A binder for this site on an 11-domain light and oxygen sensing histidine kinase has to reconcile different kinds of chemistry. Leucine and aromatic side chains offer nonpolar surface to bury, but they lie among arginines and polar loops, whose groups give up their water at a cost when they are covered.

The target sequence is: MTDHSPSDTRADPHAAADRTESPTDGSEIADREPTTVLHVEPNVRSAELLEAFARRHTGRIRVRSVDCAADALDAVDAGVEVDGERVAVDCVVTEQRLPDGTGVELAERLRETDPRLPVVFYTTCPSEEGEAAAFGAGADAYFEKGSDRGRYDAILDRIRALVDERRNREKGAHEGGAEAEVASTTRASGSSEDAVRSEE

The starting design, a helical minibinder of 85 residues, is: SIIRRYIKKVKEEKDAEKLYKILKKLYKYIKKVFKYNINVSMKDLYDLWDTLSEALDEWEDNDEVQDIIFDILFVMQAIMHSRSQ

Folding the sequences together gives this model.
């Protein structure tokens, strides 16, 4: 239809999320550091579904799945493999019911080491008690499978917003030059900063 | 069954606009199955899932078909999870 206007219809991302606001990169699609999502999901079909959707509808969110809380903790600590490279987990999306516990227990454990890691619940087992427990454990969002509010694009949008907010806070602290322990002035390397940003 | 009829329609349809229309009706039905807990065969649900997954691959260049199939599958995962306990 309007094949000449496709590039003009990209005004939406330039106005809001901004590929070039705090830019270290120049390319529009490659401007953003990819977002790595750990999907803690015991059901193979559900795990494959979210990964397939993310792959087809955004090139900037990549999903890796584990089926239990223990593996999720390991993945957050060690990172996940993407294209032969081990990368940090930027956001956890978890079911409530897991073979070795609950999403709430997982979130509590994650908060012991990273109070700011985005944690999103995506579950078929909704309840007022479960939702309250999730937020009490430090969850940042709670979505029900099968509702209009649980649509996959809404979840990915929320994930992007949470990860962008965290990265902006980390950037502000890094650019402020207020290194937590000015004991080491070797700020050029930033390796301790990498350890802090990667968080395990 | 109603699900079996949709499986046949989706597998046999080769016109994208007609397929989209079929899928919109299927989506309405699947939402009702979830909302009202309508009794359906789990085997039929799994076979529909496989059919729709194959359709995702077959119709990968059609955004409307992709979007409606994903909508259906996301509701189906909730149905299957809640009934398999």
């Amino acid at each position: 239809m309007t094949d000449h206007s496709p590039s003009d219809t990209r005004a939406d991302p330039h106005a809001a999320a901004d590929r070039t606001e705090s830019p270290t990169d120049g390319s529009e699609i490659a401007d953003r550091e990819p977002t790595t999502v750990l999907h803690v999901e015991p059901n193979v079909r559900s795990a494959e579904l979210l990964e397939a959707f993310a792959r087809r509808h955004t090139g900037r969110i990549r999903v890796r799945s584990v089926d239990c809380a223990a593996d999720a903790l390991d993945a957050v600590d060690a990172g996940v493999e993407v294209d032969g490279e081990r990368v940090a987990v930027d956001c956890v999306v978890t079911e409530q019911r897991l073979p070795d516990g609950t999403g709430v227990e997982l979130a509590e454990r994650l908060r012991e080491t990273d109070p700011r890691l985005p944690v999103v619940f995506y579950t078929t087992c909704p309840s007022e008690e479960g939702e309250a427990a999730a937020f009490g454990a430090g969850a940042d969002a709670y979505f029900e499978k099968g509702s209009d509010r649980g649509r996959y694009d809404a979840i990915l949008d929320r994930i992007r917003a949470l990860v962008d907010e965290r990265r902006n806070r980390e950037k502000g602290a890094h650019e402020g030059g207020a290194e937590a322990e000015v004991a080491s002035t070797t700020r050029a390397s930033g390796s301790s900063e990498d350890a802090v940003r990667s968080e395990e | 069954s109603i699900i079996r009829r949709y499986i046949k329609k989706v597998k046999e349809e080769k016109d994208a606009e007609k397929l989209y229309k079929i899928l919109k009706k299927l989506y309405k039905y699947i939402k009702k199955v979830f909302k009202y807990n309508i009794n359906v065969s789990m085997k039929d649900l799994y076979d529909l899932w496989d059919t729709l997954s194959e359709a995702l691959d077959e119709w990968e260049d059609n955004d409307e078909v992709q979007d409606i199939i994903f909508d259906i599958l996301f509701v189906m995962q909730a149905i299957m999870h809640s009934r398999s306990q």

All structures and binding outcomes described here are computed predictions, and none has been measured.

The starting binder works mainly through helix 4. Its Phe70 and Phe74 rest on target Leu49 and Phe53, while its Gln77 and His81 hydrogen-bond to target Ser46 and Thr124, respectively. From helix 3, binder Tyr46, Trp49 and Asp50 meet target Arg45. Every change below is made to the binder, and each design is compared with the current lead, initially this starting sequence.

The D67F+F70M variant is predicted to bind the target far worse. Both changes lie in helix 4. Binder Asp67 had hydrogen-bonded to target His57, whereas phenylalanine finds no lasting partner. Methionine at 70 keeps target Phe53 and Arg56 but no longer reaches Leu49, Ala52 or His57, suggesting that a flexible chain covers this surface less well than a broad ring.

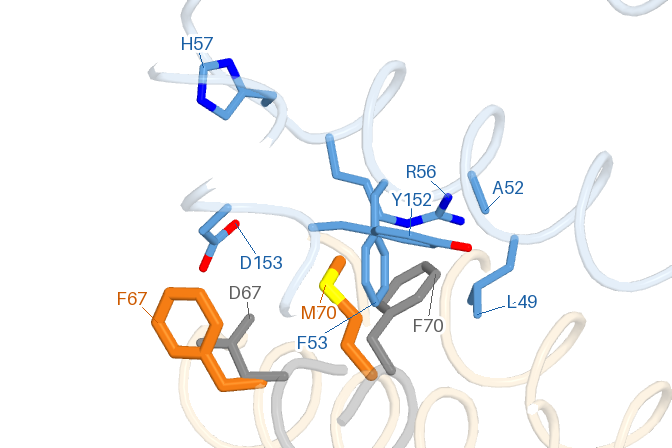
D67F and F70M are shown near target Leu49, Phe53, Arg56 and His57, with old side chains gray, new ones orange and target residues blue. Each close-up shows one of several predicted models, with close polar atoms joined by dashes; the text counts only contacts that most of the models share.

With the current lead as the baseline, D67N+F74I+M80I lowers predicted affinity. The binder shifts, and its Ile74 lies against target residues Ser147 to Arg149 and Tyr152, leaving the Leu49 and Phe53 that phenylalanine had covered. Binder Asn67 trades the bond to target His57 for contact with Arg149, and position 80, already marginal, disengages. The lost nonpolar packing is a plausible cause.

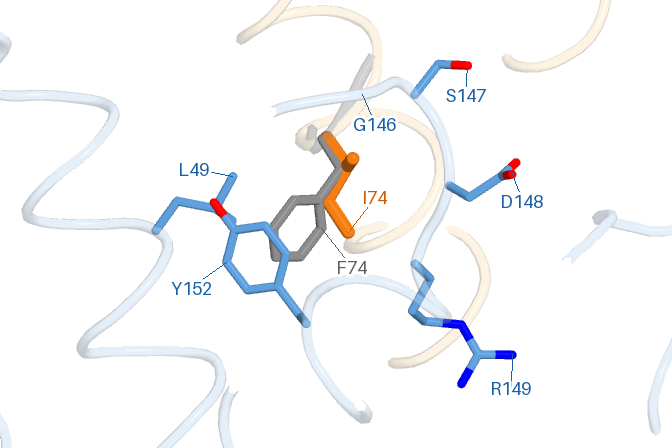
F74I is shown with target Leu49, Ser147, Arg149 and Tyr152, the old binder overlaid on the new pose.

Following L56Y+E60Q+V75N, the binder is expected to bind much more weakly. Its new Tyr56 in helix 3 reaches target Arg56, while its Gln60 and Asn75 have no stable partners. Meanwhile binder Phe70 loses target Ala52 and Arg56, and binder Asp67 loses its hydrogen bond. The tyrosine may gain its contact at the expense of existing ones.

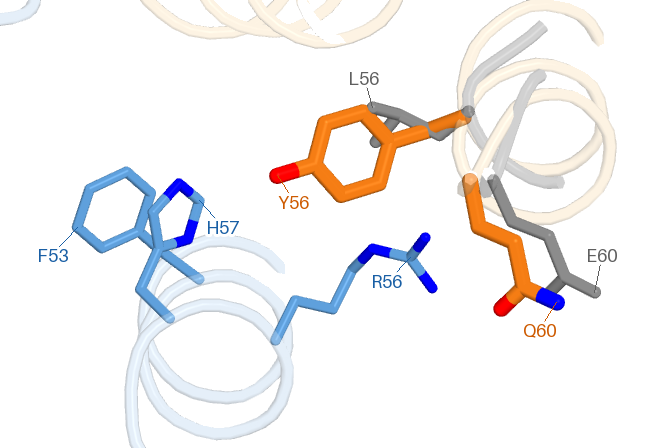
L56Y and E60Q appear beside target Phe53, Arg56 and His57.

The D50E+L56H+M80E variant binds about equally in the prediction, so the starting sequence remains the current lead. Lengthening binder Asp50 breaks its salt bridge with target Arg45, but in a shifted pose binder Glu80 pairs with that arginine and hydrogen-bonds to target Asn43. Binder His56 stays off the interface, and the hydrogen bonds to target His57 and Thr124 disappear. Gains and losses may simply cancel.

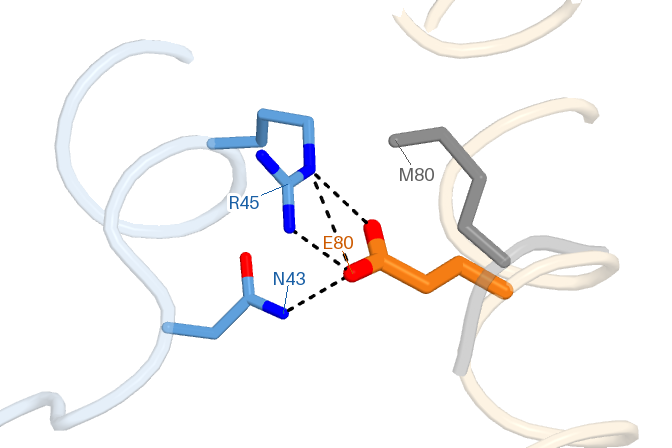
M80E is shown with target Asn43 and Arg45, the old binder overlaid on the new pose.

Relative to the current lead, A78I+S84N raises predicted affinity, and both changes are carried forward. In helix 4, binder Ala78 only grazed target Lys145 and Gly146, whereas isoleucine packs against them. Glycine leaves the backbone of a loop accessible, so a larger nonpolar side chain can sit close to it. Position 84 makes no lasting contact before or after, which makes Ile78 the likelier contributor, although it is not tested alone. The gain comes despite loss of the bond from binder Asp67 to target His57.

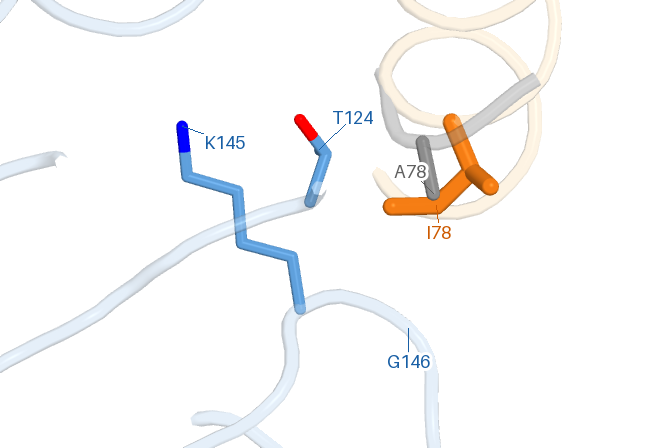
A78I appears beside target Thr124, Lys145 and Gly146.

After Y46N+D71E, modelled binding is weaker than that of the new lead. Binder position 46 switches from packing against target Arg45 to hydrogen-bonding with it, and binder Glu71 keeps the salt bridge that aspartate made with target Arg151. These contacts do not readily explain the decline.

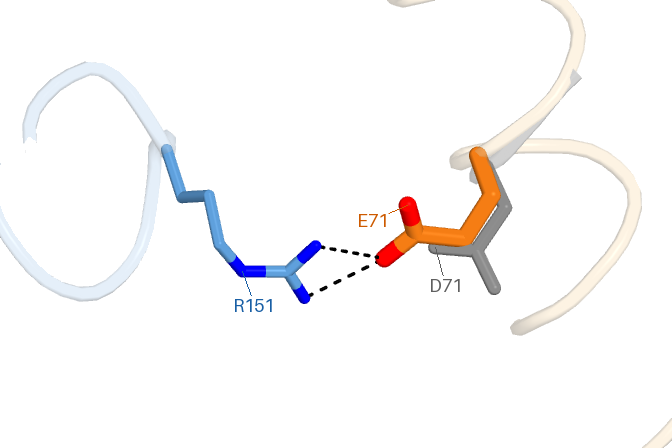
D71E is shown with target Arg151.

The D50W+Q77I+I78V variant is computed to bind far worse. Tryptophan at 50 forfeits the salt bridge to target Arg45. Isoleucine at 77 touches target Arg45 and Ser46 but cannot form glutamine's hydrogen bond to the serine, and the shorter valine at 78 keeps target Lys145 while losing Gly146. Each change removes an interaction, so the penalty may be shared.

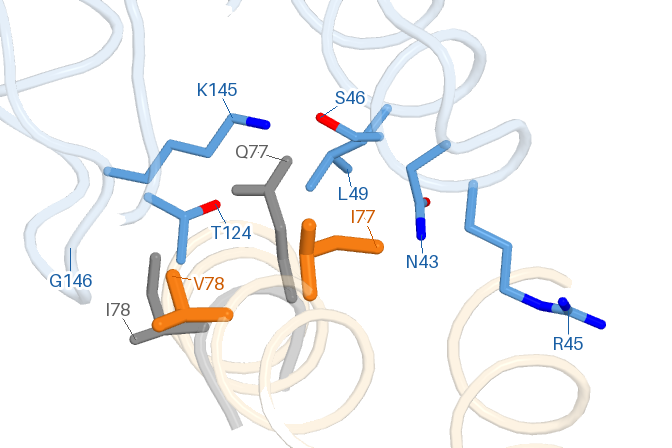
Q77I and I78V appear among target Arg45, Ser46, Leu49, Lys145 and Gly146.

Against the current lead, D50H+F70M+F74L sharply lowers predicted affinity. The salt bridge from position 50 is lost again, and neither Met70 nor Leu74 of the binder reaches target Leu49, which both phenylalanines had covered. A new hydrogen bond from binder Trp49 to target Glu48 does not compensate. The replacements at 70 and 74 are still nonpolar, which suggests that size and shape matter here as well.

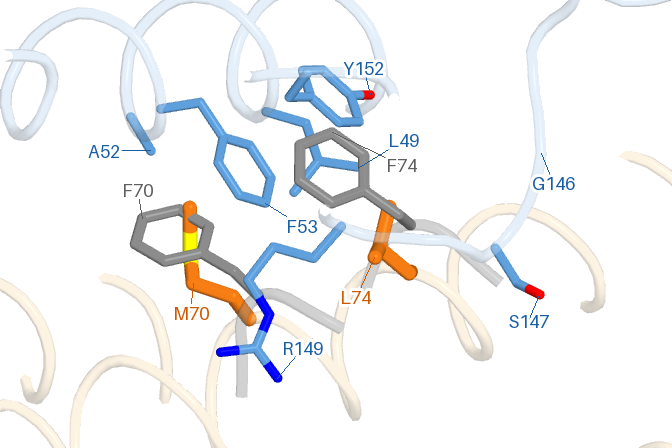
F70M and F74L are shown with target Leu49, Ala52, Phe53 and Tyr152.

Following D63G+F74Q, the binder is predicted to bind more weakly. Glycine removes the salt bridge from binder Asp63 to target Arg56 and may also loosen the start of helix 4. Glutamine at 74 hydrogen-bonds to target Tyr122 and still touches Tyr152, but abandons Leu49 and Phe53. Binder Gln77 also loses target Leu49. A polar bond appears to be a poor exchange for this buried surface.

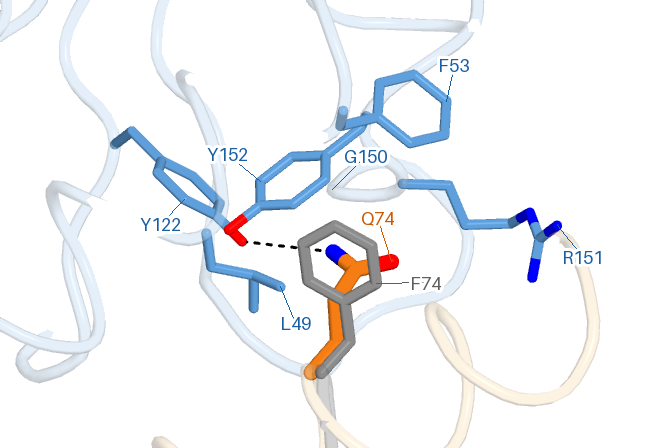
F74Q appears among target Leu49, Phe53, Tyr122 and Tyr152.

The Y27L+D63N+F74Q variant is expected to bind far worse. Neutral Asn63 likewise gives up target Arg56, and binder Gln74 makes the same exchange as before, with an added bond to the backbone of target Gly150. Binder position 27, in helix 2, has no stable target contact with either side chain. The contacts leave the larger drop unexplained, though an effect on the binder's own fold is possible.

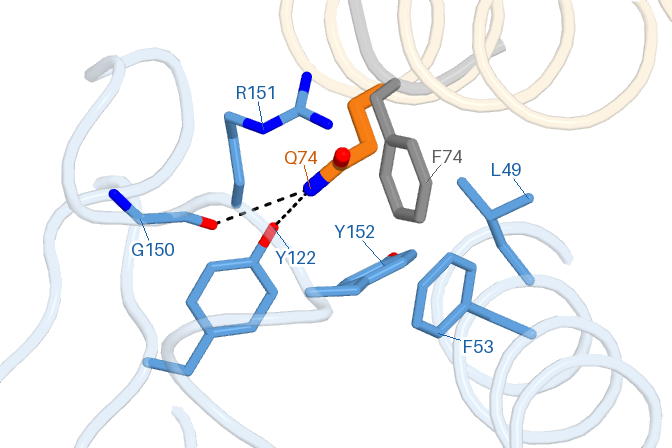
F74Q is shown with target Phe53, Tyr122, Gly150 and Tyr152.

With the current lead as the baseline, E60K+F70L+Q77M greatly lowers computed affinity. Binder Glu60, in a loop, had made a backbone hydrogen bond with target Arg56; lysine loses it and brings a like charge to the arginine's neighborhood. Binder Leu70 misses target Leu49 and Ala52, while binder Met77 preserves packing but not the bond to target Ser46. Even the binder's unchanged Phe74 leaves target Phe53 for Gly146 and Ser147, so the disturbance seems to spread.

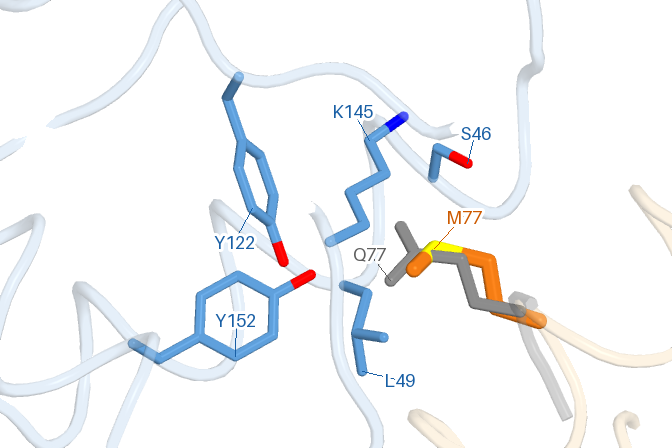
Q77M appears beside target Ser46, Leu49 and Tyr152.

After Y27D+D63A+D71Q, predicted binding is weaker. Binder Ala63 cannot pair with target Arg56, and binder Gln71 loses the salt bridge to target Arg151, merely brushing Ser147. Position 27 remains outside the interface. The result is consistent with a need for acids opposite these arginines, although aspartate could also destabilize helix 2.

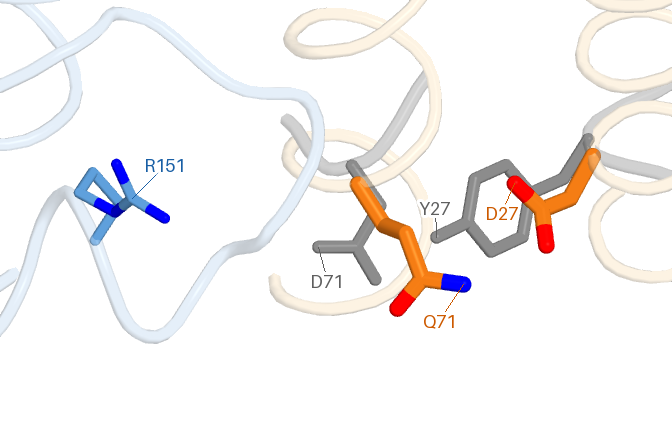
D71Q and Y27D are shown with target Arg151.

The D63N+Q66L+Q77R variant is predicted to bind far worse. In the current lead, binder Asp63 and Gln66 engage target Arg56, and binder Gln77 sits on target Ser46 and Leu49. The variant cannot be placed reliably on the target, so its contacts are unknown. Removing an acid and adding an arginine opposite an arginine-rich surface may be unfavorable.

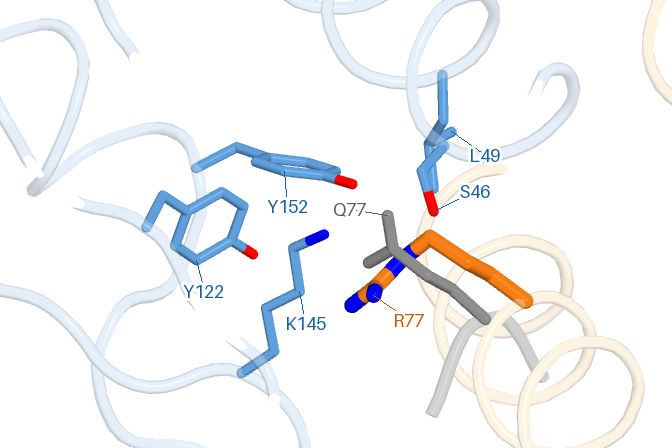
Q77R is drawn with target Ser46, Leu49, Lys145 and Tyr152.

Compared with the current lead, F70L+F74I+Q77H lowers modelled affinity. Binder Leu70 retains only target Phe53, and binder Ile74 leaves target Leu49 while picking up the loop from Ser147 to Arg149. Binder Ile78 exchanges target Gly146 for Ser147. Histidine at 77 preserves glutamine's bond to target Ser46 and its contact with Leu49, so the missing phenyl rings are the more likely cause.

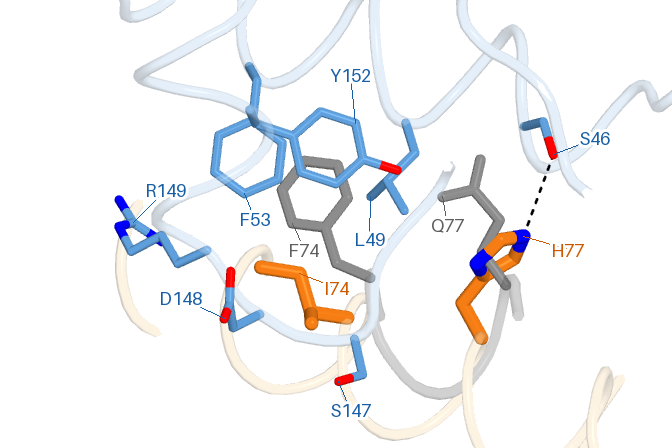
F74I and Q77H appear among target Ser46, Leu49, Phe53, Arg149 and Tyr152.

Following Y46N+Q77H+H81I, the binder is predicted to bind more strongly, and this design becomes the current lead. Its His77 packs against target Ser46 and Leu49, as glutamine did, but hydrogen-bonds to Tyr152 in place of the serine. Its Ile81 keeps target Thr124 while giving up Asn43 and a bond to Ser46, and its Asn46 replaces packing on target Arg45 with a hydrogen bond. Elsewhere, binder Trp49 gains a bond to target Glu48, and binder Phe74 adds target Ser147 and Asp148.

Histidine's compact polar ring may suit the boundary between leucine and hydroxyl groups, and isoleucine may suit the methyl group of threonine. Yet Y46N and Q77H each appeared earlier in a design that fared worse, so the credit belongs to the combination.

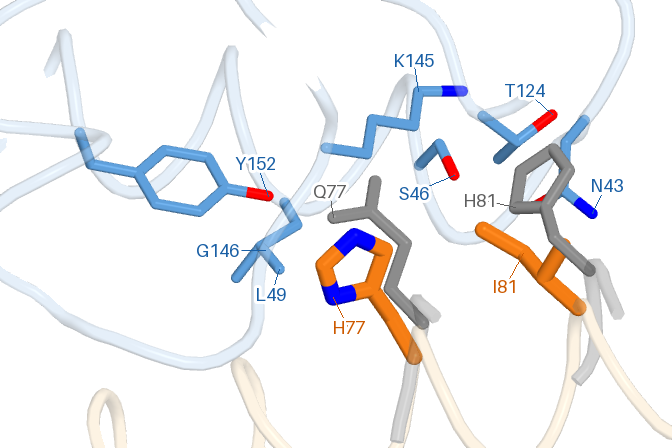
Q77H and H81I are shown with target Ser46, Leu49, Thr124 and Tyr152.

The H77Y+M80E variant is computed to bind far worse than this new lead. Binder Tyr77 reaches target Asn43 and Lys145, hydrogen-bonding to the lysine in place of Tyr152. The pose shifts, both binder phenylalanines at 70 and 74 lose target Leu49, and binder Asp50 parts from target Arg45. This time Glu80 only grazes that arginine. The larger ring may be prying the helix from its seat.

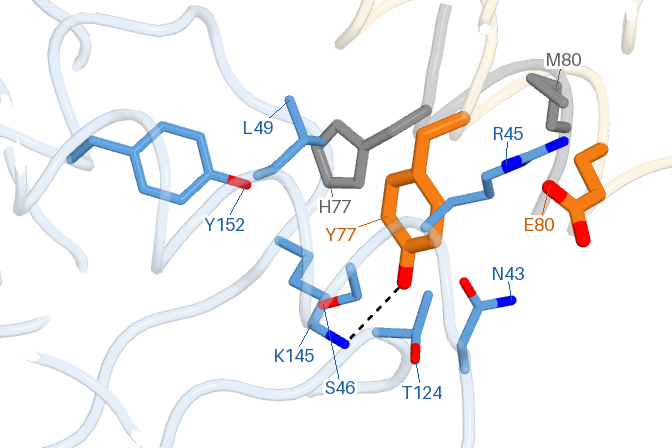
H77Y and M80E appear beside target Asn43, Arg45, Leu49, Lys145 and Tyr152.

Relative to the current lead, F74W+H77V lowers predicted affinity. In a shifted pose, binder Trp74 hydrogen-bonds to target Tyr122 and the Gly150 backbone but leaves Leu49 and Phe53. Binder Val77 touches target Arg45 and Ser46, losing Leu49 and the bond to Tyr152, and the surrounding salt bridges rearrange. Once more, new polar contacts apparently fail to repay the lost nonpolar packing.

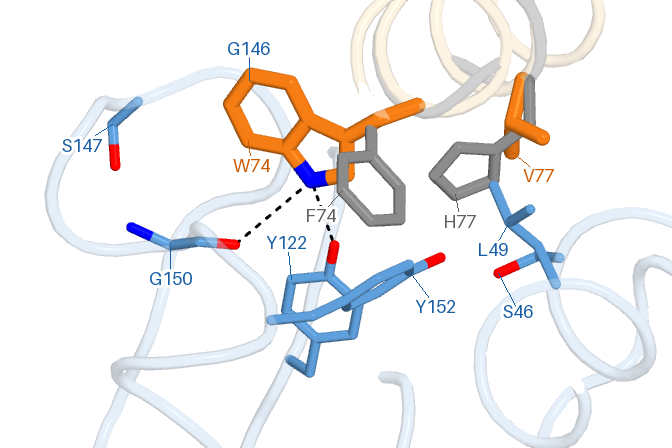
F74W and H77V are shown with target Ser46, Leu49, Tyr122, Gly150 and Tyr152, the old binder overlaid on the new pose.

The best design overall therefore carries Y46N+Q77H+A78I+H81I+S84N. It is predicted to bind far better than the starting design, with a confidently modelled interface.

Its sequence is: SIIRRYIKKVKEEKDAEKLYKILKKLYKYIKKVFKYNINVSMKDLNDLWDTLSEALDEWEDNDEVQDIIFDILFVMHIIMISRNQ

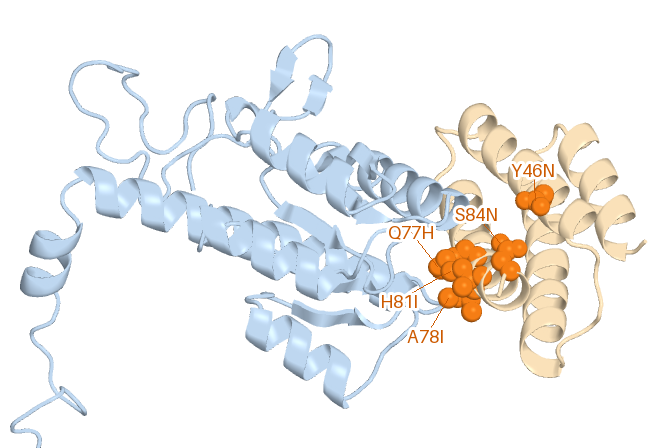
The final complex is shown with the target pale blue, the binder pale orange and the side chains that differ from the start as orange spheres.

The predictions favor a binder that covers target Leu49 and Phe53 with phenylalanines at 70 and 74, supported by its own Trp49 and Leu73. Further along helix 4, they favor a moderately sized side chain at 77 that can both pack and hydrogen-bond, with histidine in the best combination. Isoleucine is favored at 78, against target Lys145 to Ser147, and at 81, against target Thr124. Around this core, the preferred design meets the arginines with polar and acidic groups: binder Asn46 and Asp50 face target Arg45, binder Glu60 and Asp63 face target Arg56, and binder Asp67 and Asp71 face target Arg149.

Because the changes came in groups, these preferences for single positions are inferences. With that caution, the predictions argue against replacing either phenylalanine, placing a purely nonpolar or much larger residue at 77, or removing an arginine's acidic partner without supplying another. They also disfavor added contacts that draw the binder's rings away from target Leu49 and Phe53.